# Tuning an antibody against a YceI-like protein

A methionine flanked by two prolines sits in a loop of the target, a lipid/polyisoprenoid-binding YceI-like domain-containing protein from Pseudomonadota. The binder was an antibody Fv. However plausible they seem, all structures and binding effects described here were computed, not measured.

Target sequence: MAGFSGKWDMVTKSPMGAQSSTLDLQESGGSITGSTTSPMVGTLTLENGKASGRSATWTVKMTVPMPLTLDAQVTLDSDDTFAGTVKAGAFGSWPVTGKRAS

Starting design: VH: EVQLVESGGGLVQPGGSLRLSCVASGLTFGNQVVSWVRQAPGKGLEWVSAIFGSRSITYYSDSVKGRFTISRDSSMNTLYLQMDSLRVEDTAVYFCARAMELKTSDGDLAGFVIEYWGQGTLVTVSS VL: QSVVTQPPSVSAAPGQKVTISCSGGSFNFENAPVSWYQQLPGTAPKLLIYDNSQRPSGIPDRFSGSKSGTSATLDITGLQTGDEADYYCGTFEFSRMRLVFGGGTKLTVL

Modelled complex:
Amino acid sequence: MAGFSGKWDMVTKSPMGAQSSTLDLQESGGSITGSTTSPMVGTLTLENGKASGRSATWTVKMTVPMPLTLDAQVTLDSDDTFAGTVKAGAFGSWPVTGKRAS
Amino acid sequence: EVQLVESGGGLVQPGGSLRLSCVASGLTFGNQVVSWVRQAPGKGLEWVSAIFGSRSITYYSDSVKGRFTISRDSSMNTLYLQMDSLRVEDTAVYFCARAMELKTSDGDLAGFVIEYWGQGTLVTVSS
Amino acid sequence: QSVVTQPPSVSAAPGQKVTISCSGGSFNFENAPVSWYQQLPGTAPKLLIYDNSQRPSGIPDRFSGSKSGTSATLDITGLQTGDEADYYCGTFEFSRMRLVFGGGTKLTVL
Repeated sequence: MAGFSGKWDMVTKSPMGAQSSTLDLQESGGSITGSTTSPMVGTLTLENGKASGRSATWTVKMTVPMPLTLDAQVTLDSDDTFAGTVKAGAFGSWPVTGKRAS
Repeated sequence: EVQLVESGGGLVQPGGSLRLSCVASGLTFGNQVVSWVRQAPGKGLEWVSAIFGSRSITYYSDSVKGRFTISRDSSMNTLYLQMDSLRVEDTAVYFCARAMELKTSDGDLAGFVIEYWGQGTLVTVSS
Repeated sequence: QSVVTQPPSVSAAPGQKVTISCSGGSFNFENAPVSWYQQLPGTAPKLLIYDNSQRPSGIPDRFSGSKSGTSATLDITGLQTGDEADYYCGTFEFSRMRLVFGGGTKLTVL
């Protein structure tokens, strides 16, 4: 099962340092649904998730510690890795990487 | 009338402790972003610490992290700064502040601005 | 290492105009809103300008702010002797979740 479905370990290289989170994604019909979990923010549901070919986008709206819209855009490097960026509201875009979890 | 009134400053020896208080009237600290900013004699403004939101998430400047503790008591409409292991370079006027969130049209955080300042309380750390 | 830089002093005669600059260095300053604070001698700072160019109620329009790229400016026209003060720009550094101030500019009205 290639594509984005499954569980992922994601690292965001923010200006505040590396931030780890987990993803639980389901890809179906060009749509992506699921959630992301991190110690700082807890579990948030993905919005507007879309997949096309080897690329995907999704949105996460966090409210803690502050209100920010996080827009991810990633591309599969392999069946088990992806790379891309996360745009954090007005504060810029930051690199992300993902590795499929076991 | 909005007022922020600091107290608790004074003369203390290096290694000592002080607790600053700031009482608000005409506004509530509630869920607002609240902060301490200091100004050493003849120097500029230096941010010290802030509490963000109702969950009391705290941040500190590197110069005070591990030595200072910010807190608030919403029932008393009061902001505190516990200062431990004081150093000579902590000598400053300490201002209580309440910040306003700046947001984009989408409701995302864009930044903060200090809307209200207290008049300050002087802390002198000297042997 | 100053994150935000201001000239240490400026001066001009009454009735003239001054411009005080504020420039960022090592963080995403170009996307961060800038505020300006006036500190009269012996007093607490007071908010003059927020969100780059907005004036709070009670601030006369001879104080104006603007921002372009990595630089922000405060313009003061029709200078009065009561404008002698220290002026600070301020912004928010997301990477450290902190408020940041420039080093301040002393305005002298001759």

Numbering runs sequentially along each chain, without an antibody scheme. Binder residues are marked VH or VL. The starting design, which had no reliable modelled pose, served as the current lead, and each variant was compared with the lead of its time.

## Round 1: VH G107F, D108K and F112I

These three CDR-H3 mutations together made predicted binding weaker. They added bulk at a glycine, reversed a charge and removed a ring. Neither design had a trustworthy pose, so contacts could not explain the loss.

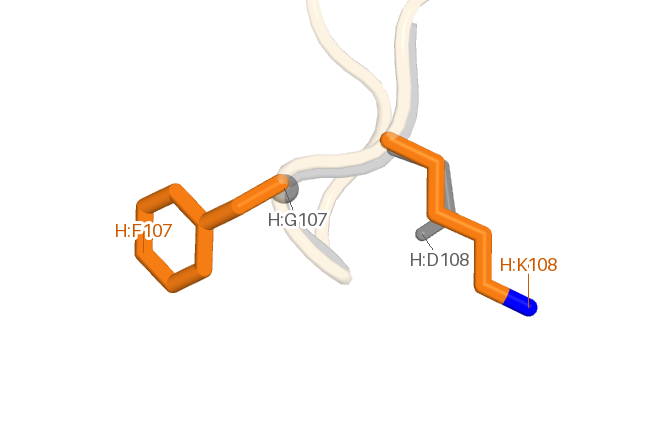
VH D108K and G107F, with the old binder laid onto the new pose and no target residue near enough to draw (in close-ups, old side chains are gray, new ones orange and target residues blue). The close-ups each come from a single predicted structure, whose polar contacts are dashed; the text goes by what most predictions agree on, which may be fewer bonds.

## Round 2: VH D108F

On its own, VH D108F was predicted to be harmful. It exchanged a small, charged CDR-H3 side chain for a large nonpolar ring, but the pose remained too uncertain to show why that mattered.

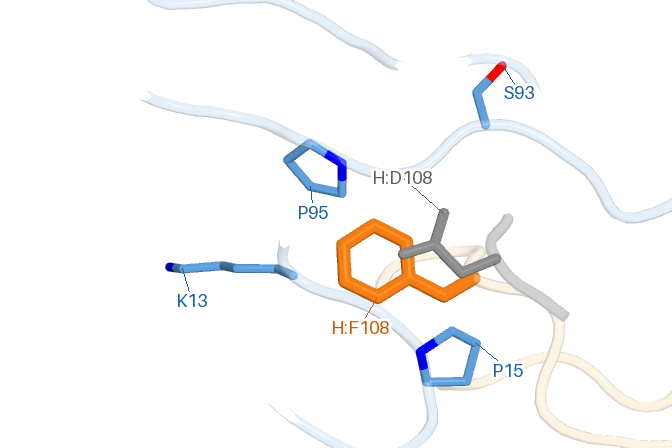
VH D108F near target K13, P15, S93 and P95, with the old binder laid onto the new pose.

## Round 3: VH F52Y and Y59G, VL N28S

Changing two CDR-H2 residues and one in CDR-L1 left computed binding about level. There was still no dependable pose to interpret, and the starting design stayed the lead.

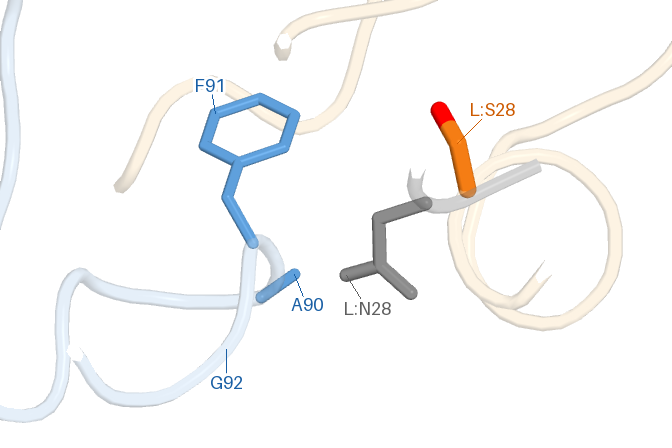
VL N28S near target A90, F91 and G92.

## Round 4: VH K103R

With VH K103R in CDR-H3, predicted binding was stronger, and the variant became the current lead. A credible pose emerged, with the arginine resting against target P67. Arginine keeps lysine's charge but ends in a broad, flat group, which may have suited the proline ring.

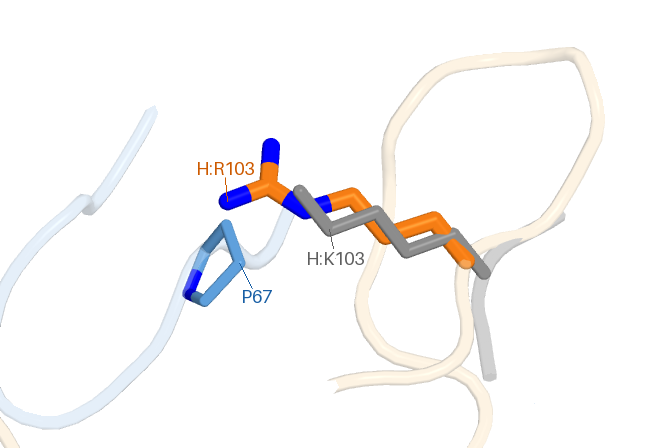
VH K103R beside target P67.

## Round 5: VL M97L

VL M97L, in CDR-L3, was predicted to be harmless but no improvement, and was not kept. The methionine had touched target M16 and M66; leucine touched both and also P65. Either nonpolar side chain apparently fitted this greasy patch.

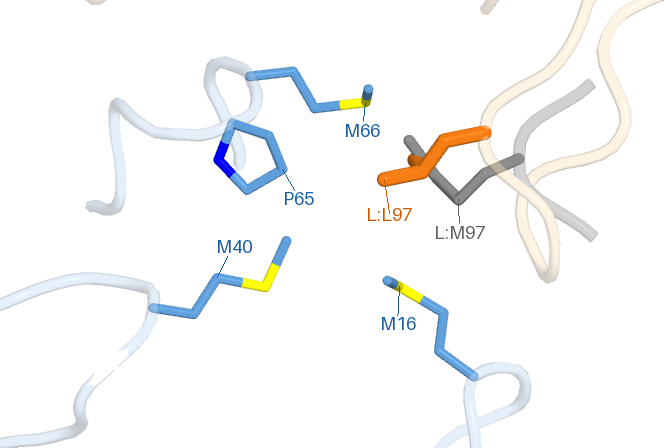
VL M97L among target M16, M40, P65 and M66.

## Round 6: VL F94T

Computed binding went down with VL F94T. This CDR-L3 phenylalanine had nestled against target M66, L68, F91 and W94, a cluster of nonpolar side chains. With threonine the pose became uncertain, probably because a small, polar residue could not cover that surface.

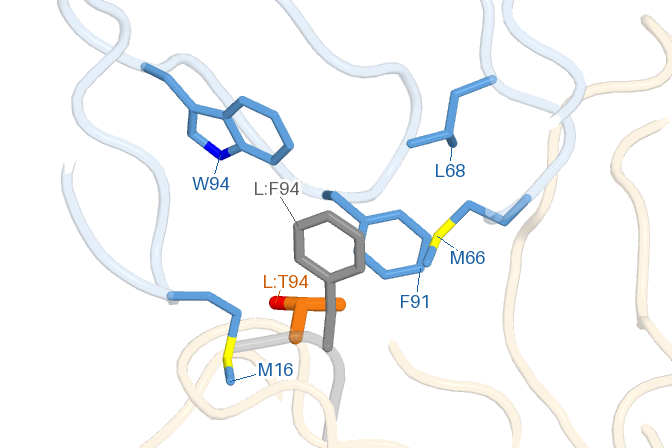
VL F94T with target M16, M66, L68, F91 and W94.

## Round 7: VH D108T

VH D108T made predicted binding much weaker. The aspartate had lain against target L68 and T69, hydrogen-bonding to both the backbone and side chain of T69. Threonine left no reliable pose, suggesting that a neutral hydroxyl could not stand in for the carboxylate.

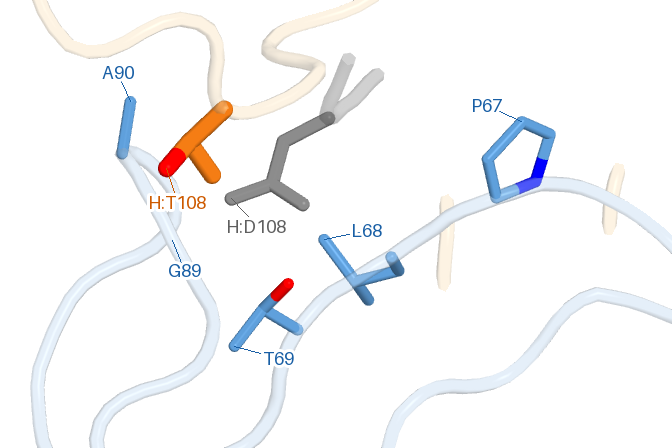
VH D108T with target P67, L68, T69, G89 and A90.

## Round 8: VL F94W

The mutation VL F94W was predicted to be harmful. The well-defined fit against target M66, L68, F91 and W94 gave way to an uncertain pose. Since both threonine and tryptophan fared worse, this spot seemed to need phenylalanine's particular size and shape.

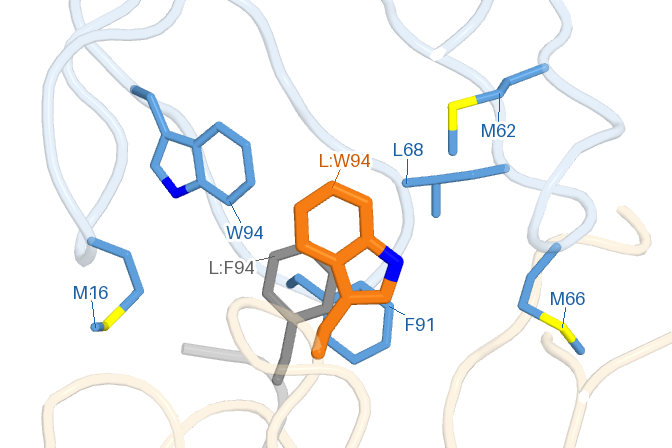
VL F94W with target M16, M62, M66, L68, F91 and W94.

## Round 9: VH A110S

Computed binding went up with VH A110S in CDR-H3, giving a new lead. Alanine had grazed target F91, and serine only brushed A90 and F91.

The larger changes lay elsewhere. VH D108 gained a salt bridge to target K87 and contact with G89, while losing L68 and its hydrogen bond to the T69 backbone. VH I57 met target V64, and VH R103 left P67. The benefit may therefore have been indirect, through repositioning of the loop.

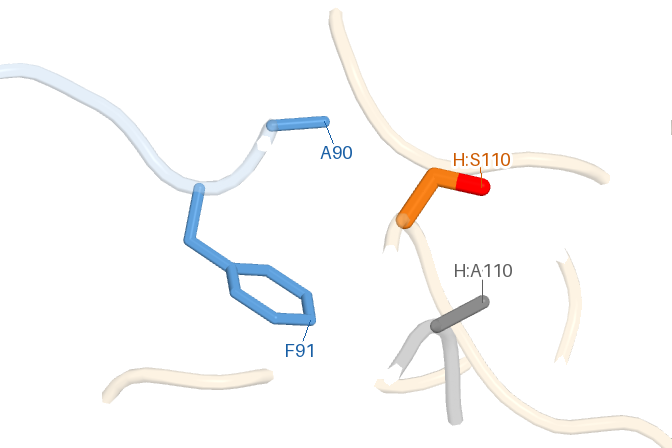
VH A110S beside target A90 and F91.

## Round 10: VH T104Y and L109V, VL M97Q

Together, these mutations sent computed binding sharply down, and the pose lost definition. In CDR-H3, VH T104 had skimmed target A90, while VH L109 had pressed on M66, L68 and F91 and made a backbone hydrogen bond with A90. VL M97 had touched target M16 and M66. Crowding or lost nonpolar contact was plausible, but no single mutation could be blamed.

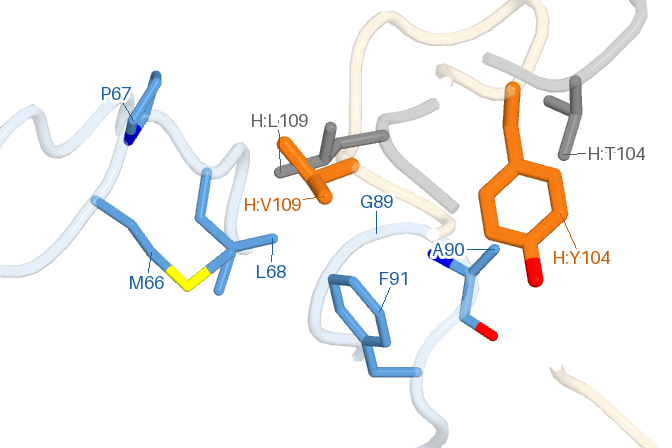
VH L109V and T104Y near target M66, P67, L68, A90 and F91, with the variant laid onto the earlier pose.

## Round 11: VH L109Q

Predicted binding was essentially unchanged by VH L109Q, so the lead stood. Glutamine kept target M66, traded L68 and F91 for P67, and moved its backbone hydrogen bond from A90 to P67. VH R103 returned to target P67, and VH D108 regained L68 and the T69 backbone but lost K87. The two arrangements appeared comparably favorable.

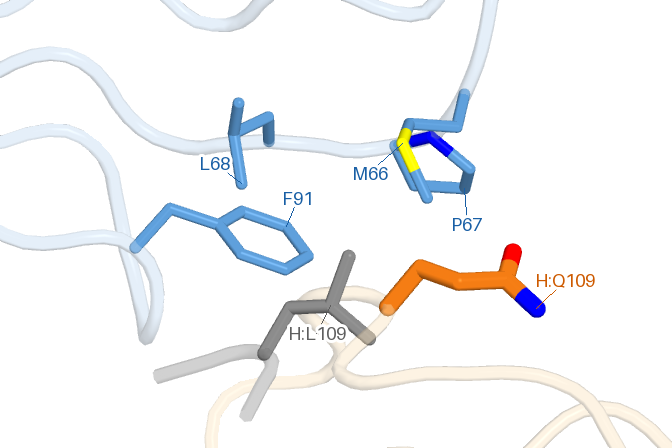
VH L109Q with target M66, P67, L68 and F91.

## Round 12: VH Y59N

VH Y59N, in CDR-H2, was predicted to be very harmful. The tyrosine had leaned on target P65, and with asparagine no convincing pose remained. Aromatic rings pair well with proline, a fit that a short amide probably could not reproduce.

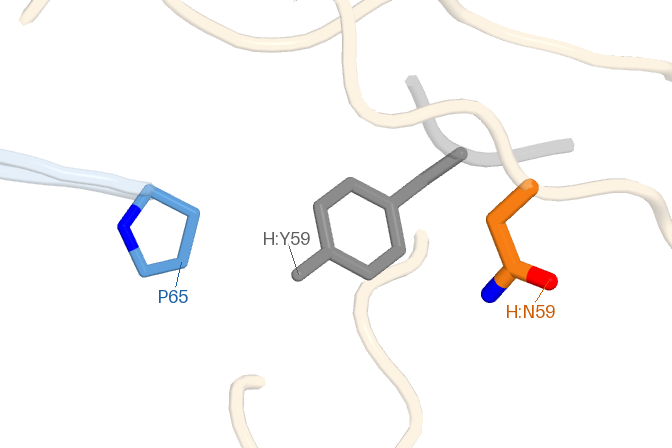
VH Y59N beside target P65.

## Round 13: VH Y59Q

With VH Y59Q, predicted binding was weaker. Glutamine lost tyrosine's contact with target P65 and found no steady partner. The pose shifted: VH R55 reached target P65, but VH I57 left V64 and VH D108 lost its bridge to K87. Again, an amide seemed a poor substitute for the ring.

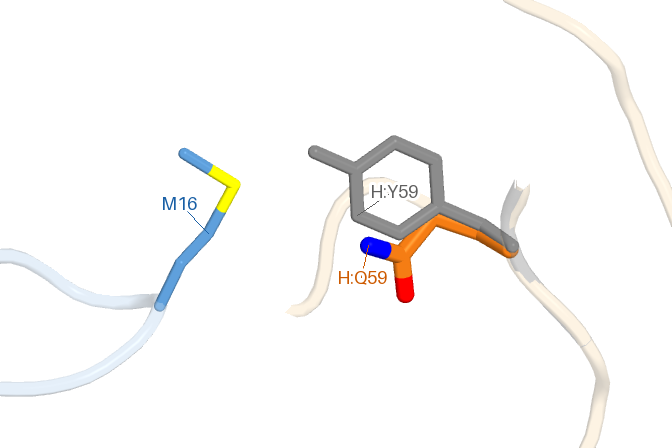
VH Y59Q near target M16, with the old binder laid onto the new pose.

## Round 14: VH V33I, L109Q and F112Y

This combination made predicted binding much stronger and became the current lead. VH Q109 touched target M66 and P67 and formed a backbone hydrogen bond with P67, replacing leucine's arrangement as in round 11. VH R103 again met target P67, and VH D108 exchanged K87 and G89 for L68 and the T69 backbone.

VH position 33, in CDR-H1, had no steady target contact before or after, and VH Y112 gave up phenylalanine's contact with target M66. Because VH L109Q alone had been neutral, the gain presumably needed one or both of its companions, though contacts did not reveal how.

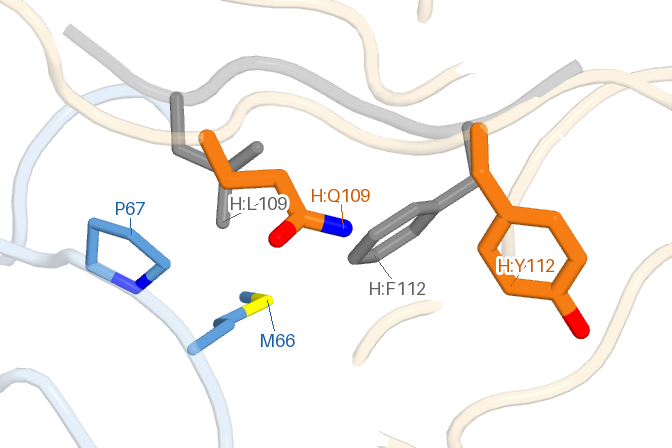
VH L109Q and F112Y near target M66 and P67, with the old binder laid onto the new pose.

## Round 15: VH R55D, VL P33I and S95K

Computed binding went down with these three mutations. In CDR-H2, VH R55 had rested on target V64, which the shorter aspartate scarcely reached. VL position 95 touched target P15 as either serine or lysine, and VL position 33 had no lasting target contact either way. The thinner V64 contact may have contributed, but was not tested alone.

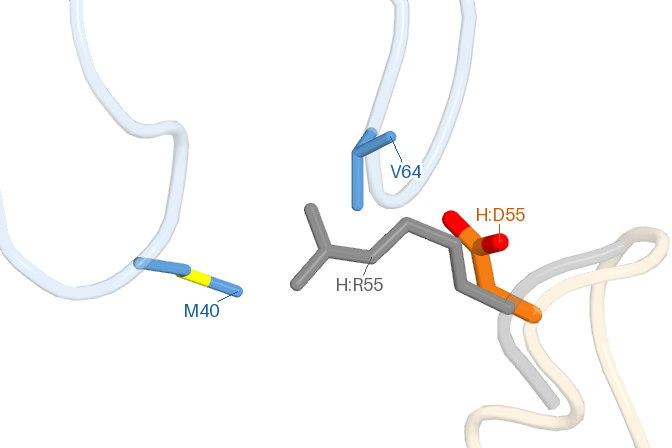
VH R55D near target M40 and V64.

## Round 16: VH D108W and Q109F, VL N31I

Predicted binding was far weaker with this set, and the pose became unreliable. Bulky rings replaced the two residues that had hydrogen-bonded to target T69 and P67, while VL N31 in CDR-L1 had made no steady target contact. Losing the aspartate was a likely contributor, given rounds 2 and 7.

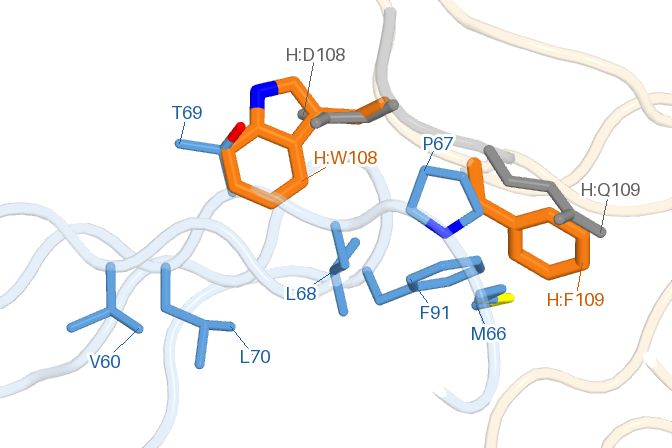
VH D108W and Q109F near target M66, P67, L68, T69 and F91, with the variant laid onto the earlier pose.

## Round 17: VL F92V

VL F92V, in CDR-L3, was predicted to be strongly harmful. The phenylalanine had packed against target F91, and valine left the pose unresolved. It was probably too short to replace that contact between rings.

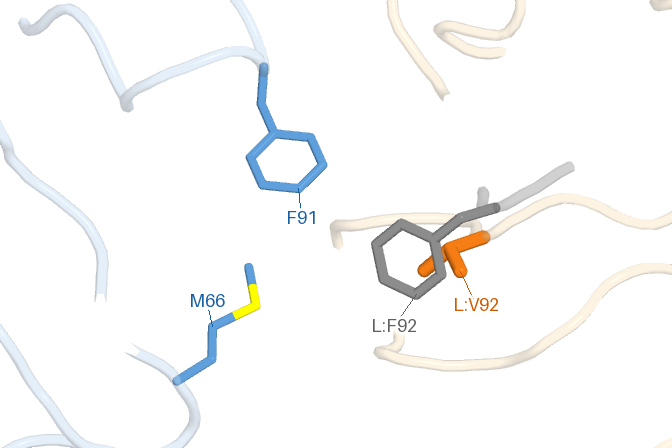
VL F92V with target M66 and F91.

## What this target wants

The best design was the round 14 lead, carrying VH V33I, K103R, L109Q, A110S and F112Y with VL unchanged. Its predicted binding was much stronger than the start's, with moderate confidence in the modelled interface.

Final design: VH: EVQLVESGGGLVQPGGSLRLSCVASGLTFGNQIVSWVRQAPGKGLEWVSAIFGSRSITYYSDSVKGRFTISRDSSMNTLYLQMDSLRVEDTAVYFCARAMELRTSDGDQSGYVIEYWGQGTLVTVSS VL: QSVVTQPPSVSAAPGQKVTISCSGGSFNFENAPVSWYQQLPGTAPKLLIYDNSQRPSGIPDRFSGSKSGTSATLDITGLQTGDEADYYCGTFEFSRMRLVFGGGTKLTVL

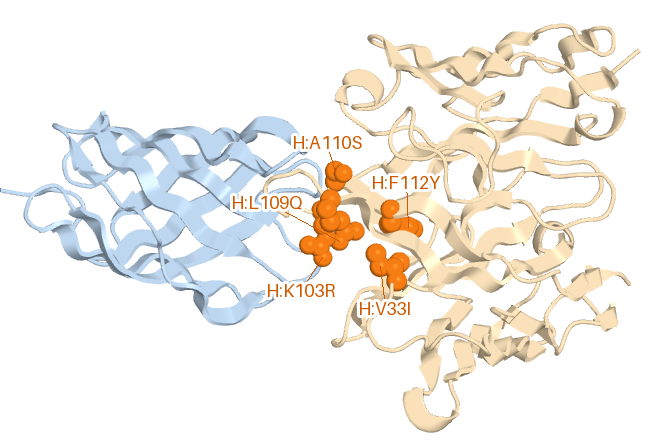
The final complex, with the target pale blue, the binder pale orange and side chains that differ from the start as orange spheres.

The predictions favored a nonpolar CDR-L3 face. VL F94 covered target P15, M16, M66, L68, F91 and W94, and VL F92 met target F91. Both preferred phenylalanine to the alternatives tried. VL position 97, by target M16 and P65, accepted methionine or leucine.

In CDR-H3, they favored aspartate at VH 108 for hydrogen bonding to target T69, arginine at VH 103 beside target P67, and serine at VH 110. Glutamine at VH 109, bonded through its backbone to target P67, helped only as part of the set with VH I33 and Y112. In CDR-H2, VH R55 and I57 covered target V64, and VH I57 also reached P65. Tyrosine was preferred at VH 59, although it was not among the final contacts.

The changes to avoid, by these predictions, were shrinking either CDR-L3 phenylalanine, enlarging VL F94, putting an amide at VH 59 and replacing the carboxylate of VH D108.